One leucine, on a helix of the target, lies at the meeting point of four side chains from all three binding loops of our starting nanobody. That target is a DUF6894 domain-containing protein from Methylobacterium soli, possibly just one domain of it.

Here is the target: MPRYTFTVVFGTEAVEQPFVRSLGDADAAWQAARVMIRELMTATADARLISAAMIVTDAAGEIVFELPFAEVMT

And here is the starting nanobody: QVQLVESGGGLVQAGGSLRLSCAASRSDSFIIKMGWYRQAPGKQRELVADITFLGTTKYADSVKGRFTIARDNAKNTAYLQMNSLKPEDTAVYYCNAEILGRGRAKLWGQGTQVTVSS

Computed backbone of the complex, before any changes:
């Protein structure tokens, strides 16, 4: 299964804790990113996360998508 | 498979200092927060301090101003600096991590004894 790396960013500054998962395809990675964002927002309840985004890269290091936390909140 | 490796406990005189460390093994899980709980004989386990991946800290009232928690996200390691220790701080200290893997889960270290003598 392809490997995807999930990185939380604030603008250009990344949280130095990338998260790696093996998932079937980019749509599976997008669904996983949505779940991760909701869990992070629930667990921390930190308003700064509204300005965060999740960047997802593939095994080659290419950006597959960027998902702002604010877009998942609704 | 995340494991927590604890270090830094022991015996110290009142007024002394200790530094606890808790390192999470390299993992496929995101570590949301790390911290310590403590349990003295006959008492319930209580939160001592925790710190989120964003650096927001929380302390028990009984340790505020004496204990400081810090986190190195690159090393997945938290540190608890315990100053001005009192006999009432004597307890088993358990590292705790809240992680996000397939879902949210809490992990616990095996505990380390801290004994503060008068």

The leucine is the target's L40. We number straight along each chain, without an antibody scheme. Every structure here is computed, and every effect on binding is judged from those predictions, with nothing measured. Each mutant is built on the incumbent, the best design so far, and compared with it.

## F53I and T56D

We begin in the binder's CDR2. F53 rests against the target's V15, L40, T44 and L49, while T56 hydrogen-bonds to the target's D46 and R48.

The model's output for F53I with T56D is greatly impaired binding. No reliable pose emerges, and the starting design stays. Isoleucine may not fill the ring's space, and aspartate may repel the target's D46, but we cannot separate the two.

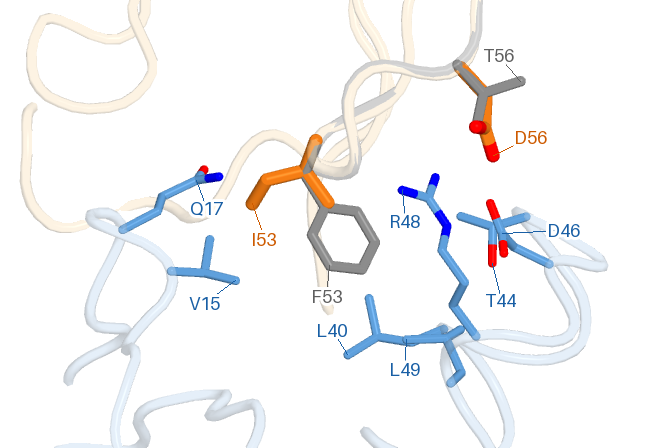
F53I and T56D are laid onto the incumbent's pose near target L40, D46, R48 and L49, with old side chains gray, new ones orange and target residues blue. Throughout, dashed lines are the polar contacts of just the one model drawn; a bond that most other predictions lack is treated as absent in the text.

## I32F and R104H

The binder's I32, in CDR1, touches the target's L40 and A43. R104, in CDR3, lies against target A43 and forms a salt bridge with E39.

Note that I32F with R104H sharply weakens predicted affinity. The model cannot place this mutant confidently. A ring at 32 could crowd the helix, and a shorter, mostly neutral histidine is unlikely to keep the salt bridge.

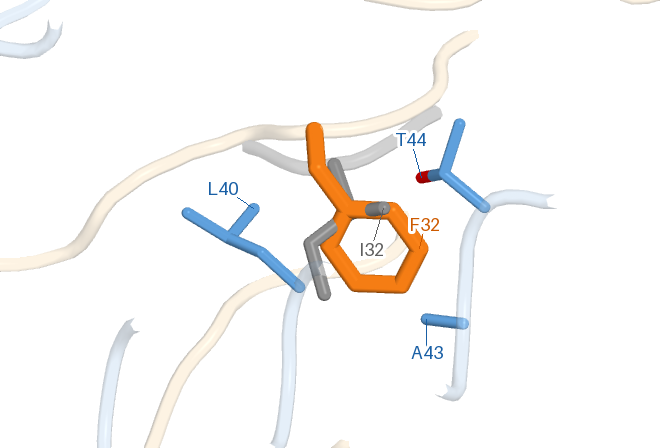
I32F is shown with target L40, A43 and T44.

## S29N and L100D

In CDR1, S29 only grazes the target's Q17 and F19. In CDR3, L100 sits on the target's M36, E39 and L40.

What S29N and L100D do, basically, is reduce predicted binding drastically. There is no dependable pose. I suspect the aspartate, which would bring negative charge to a greasy patch beside target E39, though it is not tested alone.

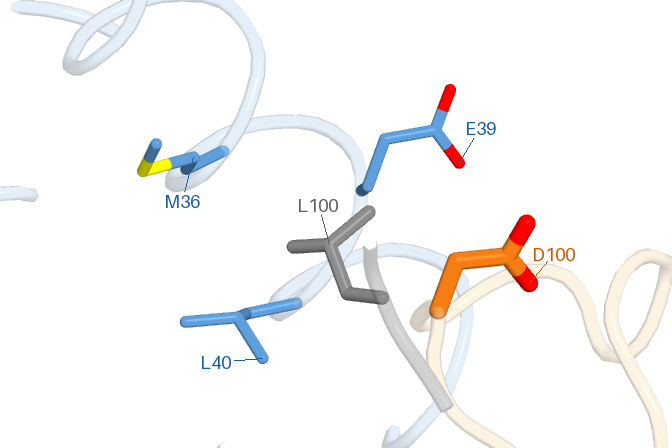
L100D is laid onto the incumbent's pose beside target M36, E39 and L40.

## L100F and R104Y

Now both CDR3 positions become aromatic: L100, on the target's M36, E39 and L40, and R104, on its E39 and A43.

For L100F with R104Y, the model reports improved binding, and this mutant becomes the incumbent. F100 gives up target L40 but reaches F19 and V35 while keeping M36 and E39. Y104 lies on target A43, without a salt bridge. Elsewhere, binder F30 gains target M36, and binder T52 gains target T44. Broader nonpolar packing, bridging the target's helix and strand, seems to outweigh the lost charge pair.

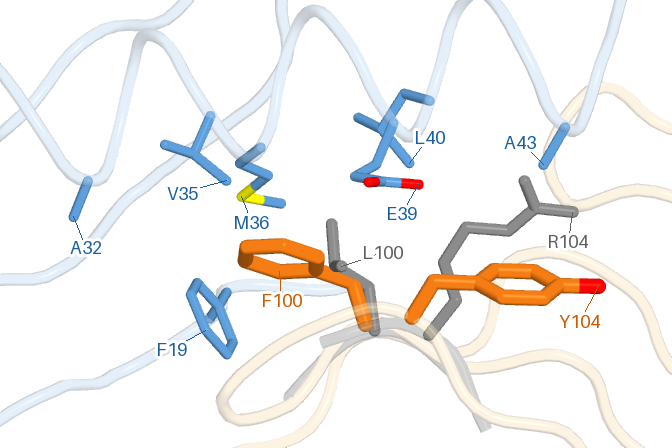
L100F and R104Y are shown with target F19, V35, M36, E39 and A43.

## D28L and T56Y

The binder's D28, in CDR1, makes a backbone hydrogen bond with target R21. T56 bonds to the target's D46 and R48.

We note much weaker predicted affinity for D28L with T56Y. No trustworthy pose appears, so the incumbent holds. Tyrosine keeps a hydroxyl but carries it much farther out, probably beyond threonine's partners. Losing an acid near the target's arginine could also matter.

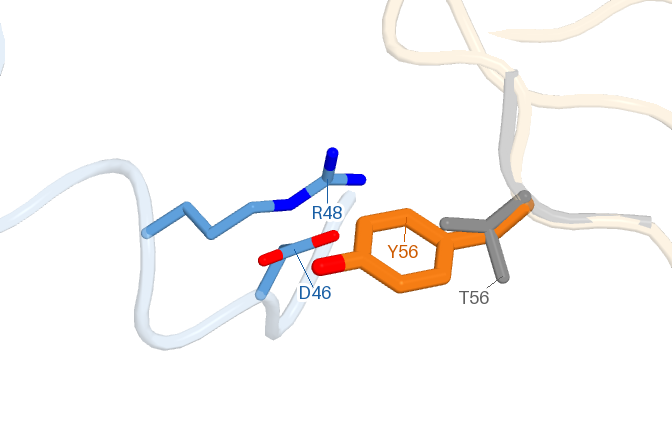
T56Y is laid onto the incumbent's pose beside target D46 and R48.

## I31K and F53I

I31, in CDR1, leans on the target's Q17 and hydrogen-bonds to it through the backbone. F53 covers the target's V15, L40, T44 and L49.

Basically, I31K with F53I cuts predicted binding severely. The model finds no convincing arrangement. Lysine adds charge where a nonpolar group sat, and the shorter, branched isoleucine may leave a gap at 53.

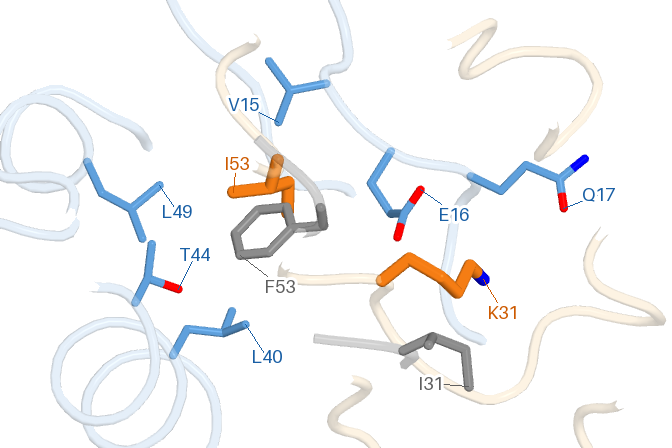
F53I and I31K are shown with target V15, Q17, L40, T44 and L49.

## F53I and Y104Q

Again we replace F53, from among the target's V15, L40, T44 and L49, this time along with Y104, which rests on target A43.

The output for F53I with Y104Q is heavily impaired binding in the model. The pose is again uncertain. F53I has now fared badly with three different partners, which suggests, without isolating it, that this hollow needs the ring's reach and shape.

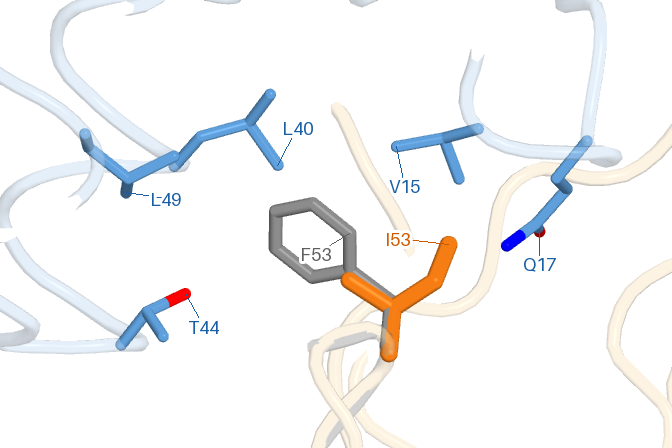
F53I is laid onto the incumbent's pose among target V15, L40, T44 and L49.

## F100M and G101M

In CDR3, F100 touches the target's F19, V35, M36 and E39. Its neighbour G101 makes a backbone hydrogen bond with target R21.

Note that F100M with G101M weakens predicted affinity, so the incumbent stays. M100 trades target V35 for L40, and M101 merely brushes target R21. Binder F30 loses target M36, binder I31 stops leaning on target Q17, and binder L54 loses its bond to target R48. Swapping a rigid ring and a glycine for two long chains may shift how the whole nanobody sits.

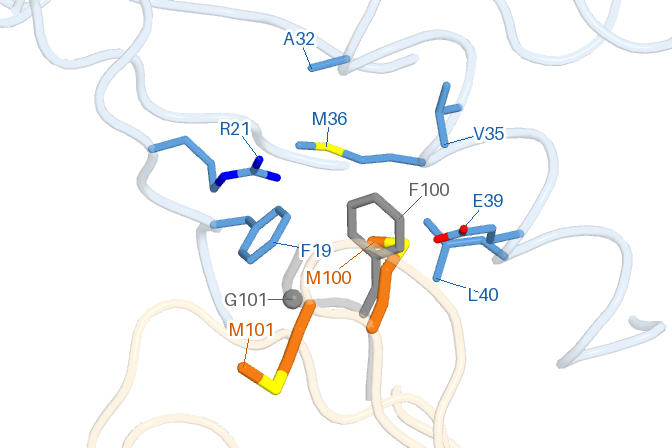
F100M and G101M are shown with target F19, R21, V35, M36, E39 and L40.

## S29I and L54G

The binder's S29 skims the target's Q17, F19 and R21. L54, in CDR2, nestles against target F10, D46 and L49, with a backbone hydrogen bond to R48.

What S29I and L54G do is greatly reduce predicted binding. No firm pose results. Glycine offers no side chain to the target's F10 and L49 and may loosen CDR2, though extra bulk at 29 could contribute.

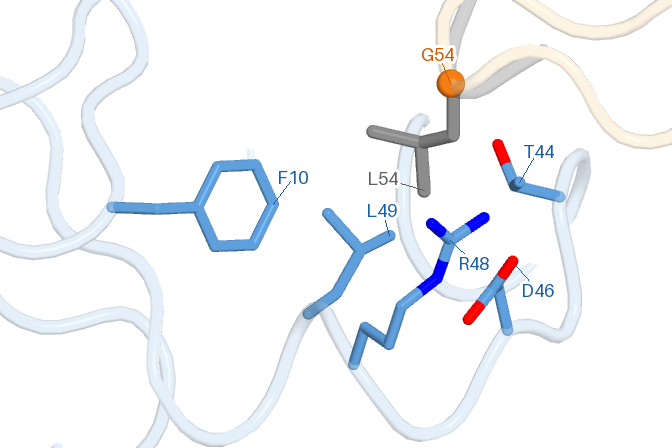
L54G is laid onto the incumbent's pose near target F10, D46, R48 and L49.

## I31R and L54N

Here I31, on the target's Q17, becomes charged, and L54, against its F10, D46 and L49, becomes polar.

The model returns badly impaired binding for I31R with L54N. It cannot settle on a pose. Asparagine is about leucine's size, but its amide is probably a poor partner for target F10 and L49. And this is another setback involving positive charge at 31.

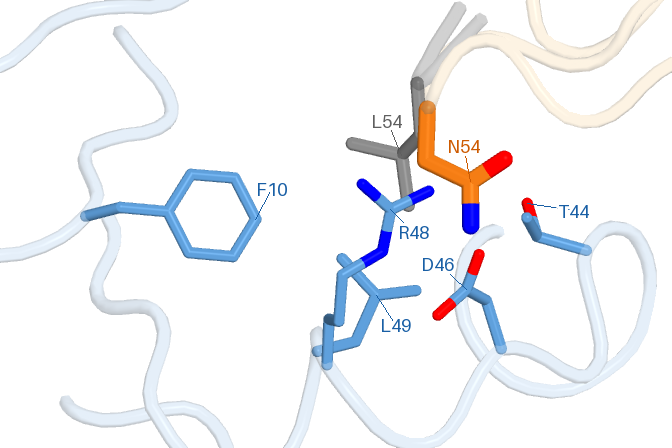
L54N is laid onto the incumbent's pose near target F10, D46, R48 and L49.

## I31F and G55I

I31 has both packing and a backbone bond with the target's Q17. G55, in CDR2, has no steady contact with the target.

Note that I31F with G55I improves predicted affinity, giving us a new incumbent. F31 keeps the backbone bond but no longer leans on target Q17, and I55 makes no steady contact either. The contacts do not explain the gain; an effect on loop shape is only a guess.

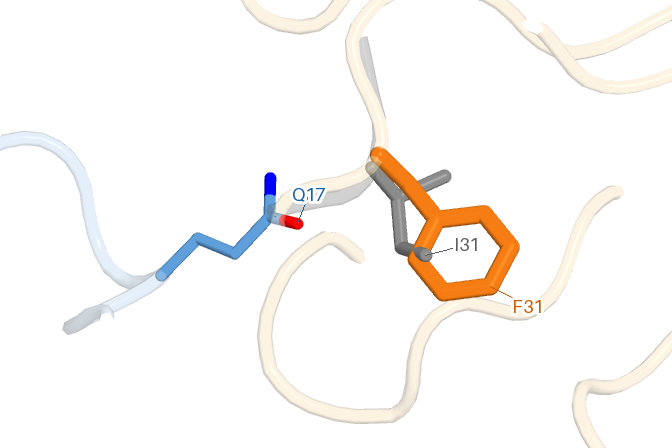
I31F is shown beside target Q17.

## D28P and F30L

In this incumbent, D28 lightly brushes the target's F19 and V20. F30, in CDR1, sits among the target's V8, Q17, F19, M36 and L40.

What D28P and F30L do, in short, is slash predicted binding. We get no credible pose. Leucine may be too small to span strand and helix as the ring does, and proline could distort the loop.

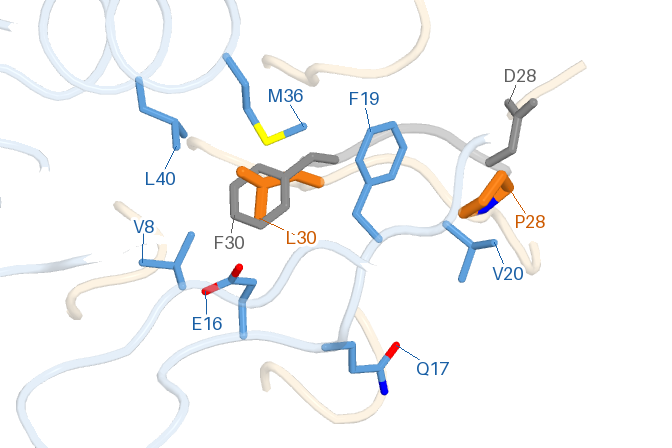
F30L and D28P are shown with target V8, Q17, F19, V20, M36 and L40.

## S29A and F100L

S29 just grazes the target's Q17 and F19, while F100 covers its F19, V35, M36 and E39.

For S29A with F100L, the model gives strongly impaired binding, and the incumbent remains. A29 grazes the same residues as before, but L100 holds only target M36 and E39. Binder F30 loses target M36, and binder A74, in the framework, loses a backbone hydrogen bond with target E16. The missing ring is the likelier cause, since its reach to target F19 and V35 goes with it.

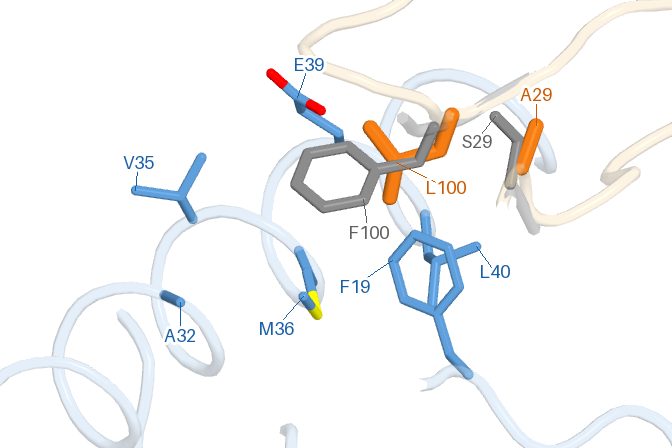
F100L and S29A are shown with target F19, V35, M36 and E39.

## I32E and Y104H

Both old residues lie along the target's helix, I32 on its L40 and A43, and Y104 on its E39 and A43.

We note a steep drop in predicted affinity for I32E with Y104H. The model has no confidence in a pose. Glutamate would press a charge against nonpolar side chains, and histidine offers a smaller, more polar face than tyrosine. Either could be responsible.

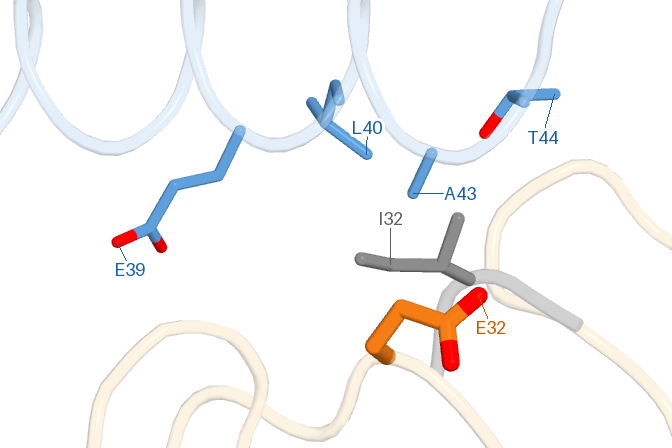
I32E is shown with target E39, L40, A43 and T44.

## T52I and F100L

T52, in CDR2, touches the target's T44. F100 spans the target's F19, V35, M36 and E39.

Essentially, T52I with F100L reduces predicted binding by a wide margin. No reliable complex forms in the model. Leucine at 100 serves in the starting design, but both returns to it fare poorly, consistent with a preference for the ring. Isoleucine at 52 may add crowding.

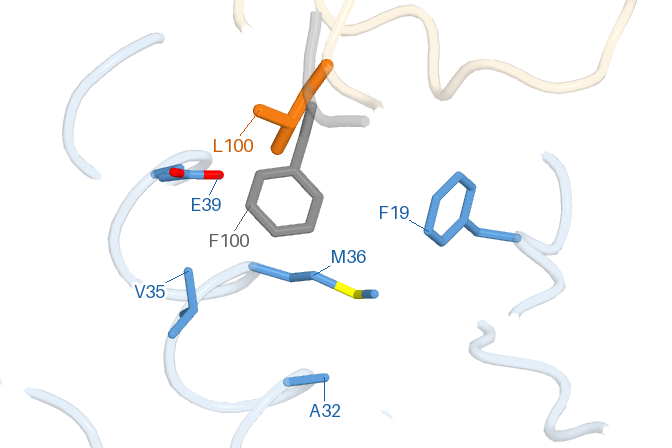
F100L is shown with target F19, V35, M36 and E39.

## G101S and Y104N

Back in CDR3, G101 bonds through its backbone to the target's R21, and Y104 lies over the target's E39 and A43.

The model's verdict on G101S with Y104N is severely impaired binding. The pose is unresolved. The loop may need a backbone shape that glycine adopts most easily. Asparagine may also cover too little of the helix, compared with tyrosine or the original long arginine.

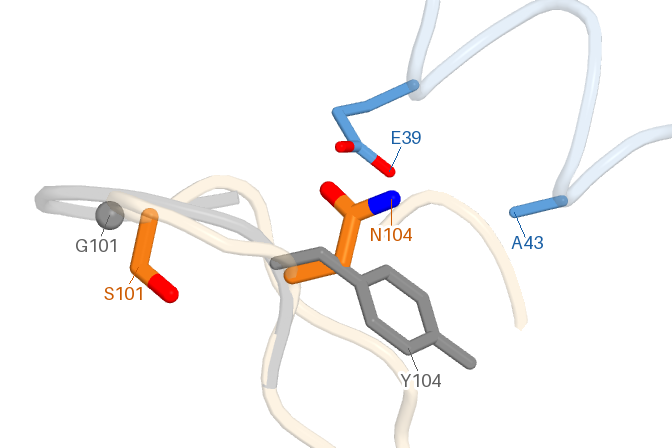
Y104N and G101S are laid onto the incumbent's pose, with target E39 and A43 drawn.

## K33R and L54T

K33, in CDR1, hydrogen-bonds to the backbone of the target's A43. L54 touches the target's F10, D46 and L49 and has its backbone bond to R48.

Note that K33R with L54T improves predicted affinity, so this mutant takes over as incumbent. R33 bonds to the backbone of both target A43 and T44. T54 keeps target F10, L49 and the R48 bond, and now hydrogen-bonds to D46. Arginine's several donors probably suit the end of the helix. Threonine, unlike glycine or asparagine, offers a methyl for packing alongside a polar group. The two replacements share the credit.

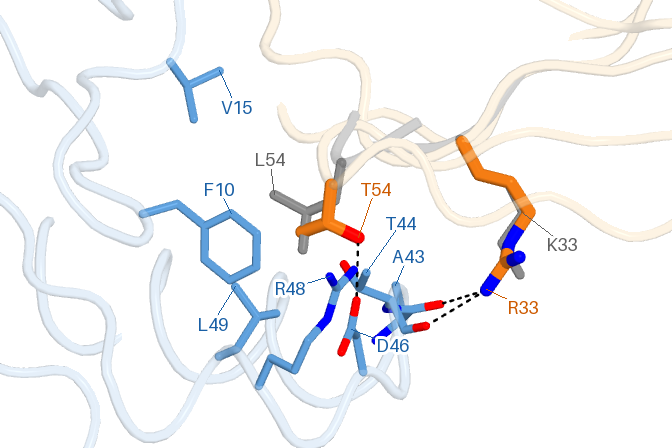
L54T and K33R are shown with target F10, A43, T44, D46, R48 and L49.

## F30L and F31Y

F30 sits among the target's V8, Q17, F19, M36 and L40, and F31 makes its backbone bond to target Q17.

What F30L and F31Y do, basically, is reduce predicted binding sharply. There is no believable pose, and the incumbent stands. Both mutants containing F30L behave this way, pointing toward the lost ring, although tyrosine's added hydroxyl is not cleared.

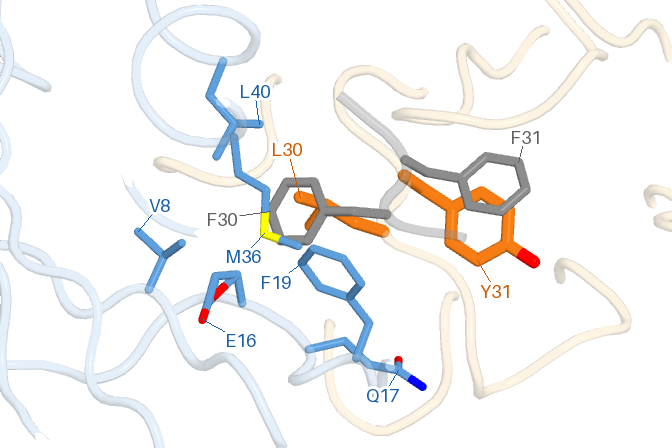
F30L and F31Y are shown with target V8, Q17, F19, M36 and L40.

## What this target wants

The best design overall carries I31F, K33R, L54T, G55I, L100F and R104Y. Its modelled interface is confident, and its predicted binding is far better than the start's.

Here is its sequence: QVQLVESGGGLVQAGGSLRLSCAASRSDSFFIRMGWYRQAPGKQRELVADITFTITTKYADSVKGRFTIARDNAKNTAYLQMNSLKPEDTAVYYCNAEIFGRGYAKLWGQGTQVTVSS

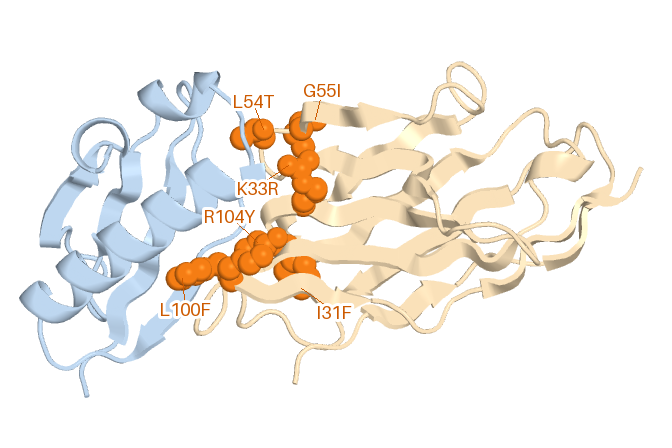
The whole final complex is shown with the target pale blue, the binder pale orange and the side chains that differ from the start as orange spheres.

Replacements always come in pairs here, so each preference is an inference. The predictions favor phenylalanines at binder positions 30, 53 and 100. F30 and F53 meet the target's L40, while F100 links its F19 to V35 and M36. Along the target's helix, they favor isoleucine at binder position 32 and tyrosine at 104, even at the cost of a salt bridge.

Around that core, they favor well-placed hydrogen bonds: binder R33 to the backbone of target A43 and T44, binder T54 and T56 to target D46 and R48, and the backbones of binder D28 and G101 to target R21. Binder F31 and I55 are favored as a pair, for reasons the contacts leave open.

The predictions argue against trading the three core rings for aliphatic chains, putting acids at binder positions 32, 56 or 100, or putting positive charge at 31. They also disfavor glycine or asparagine at 54, smaller polar residues at 104, and giving up the glycine at 101.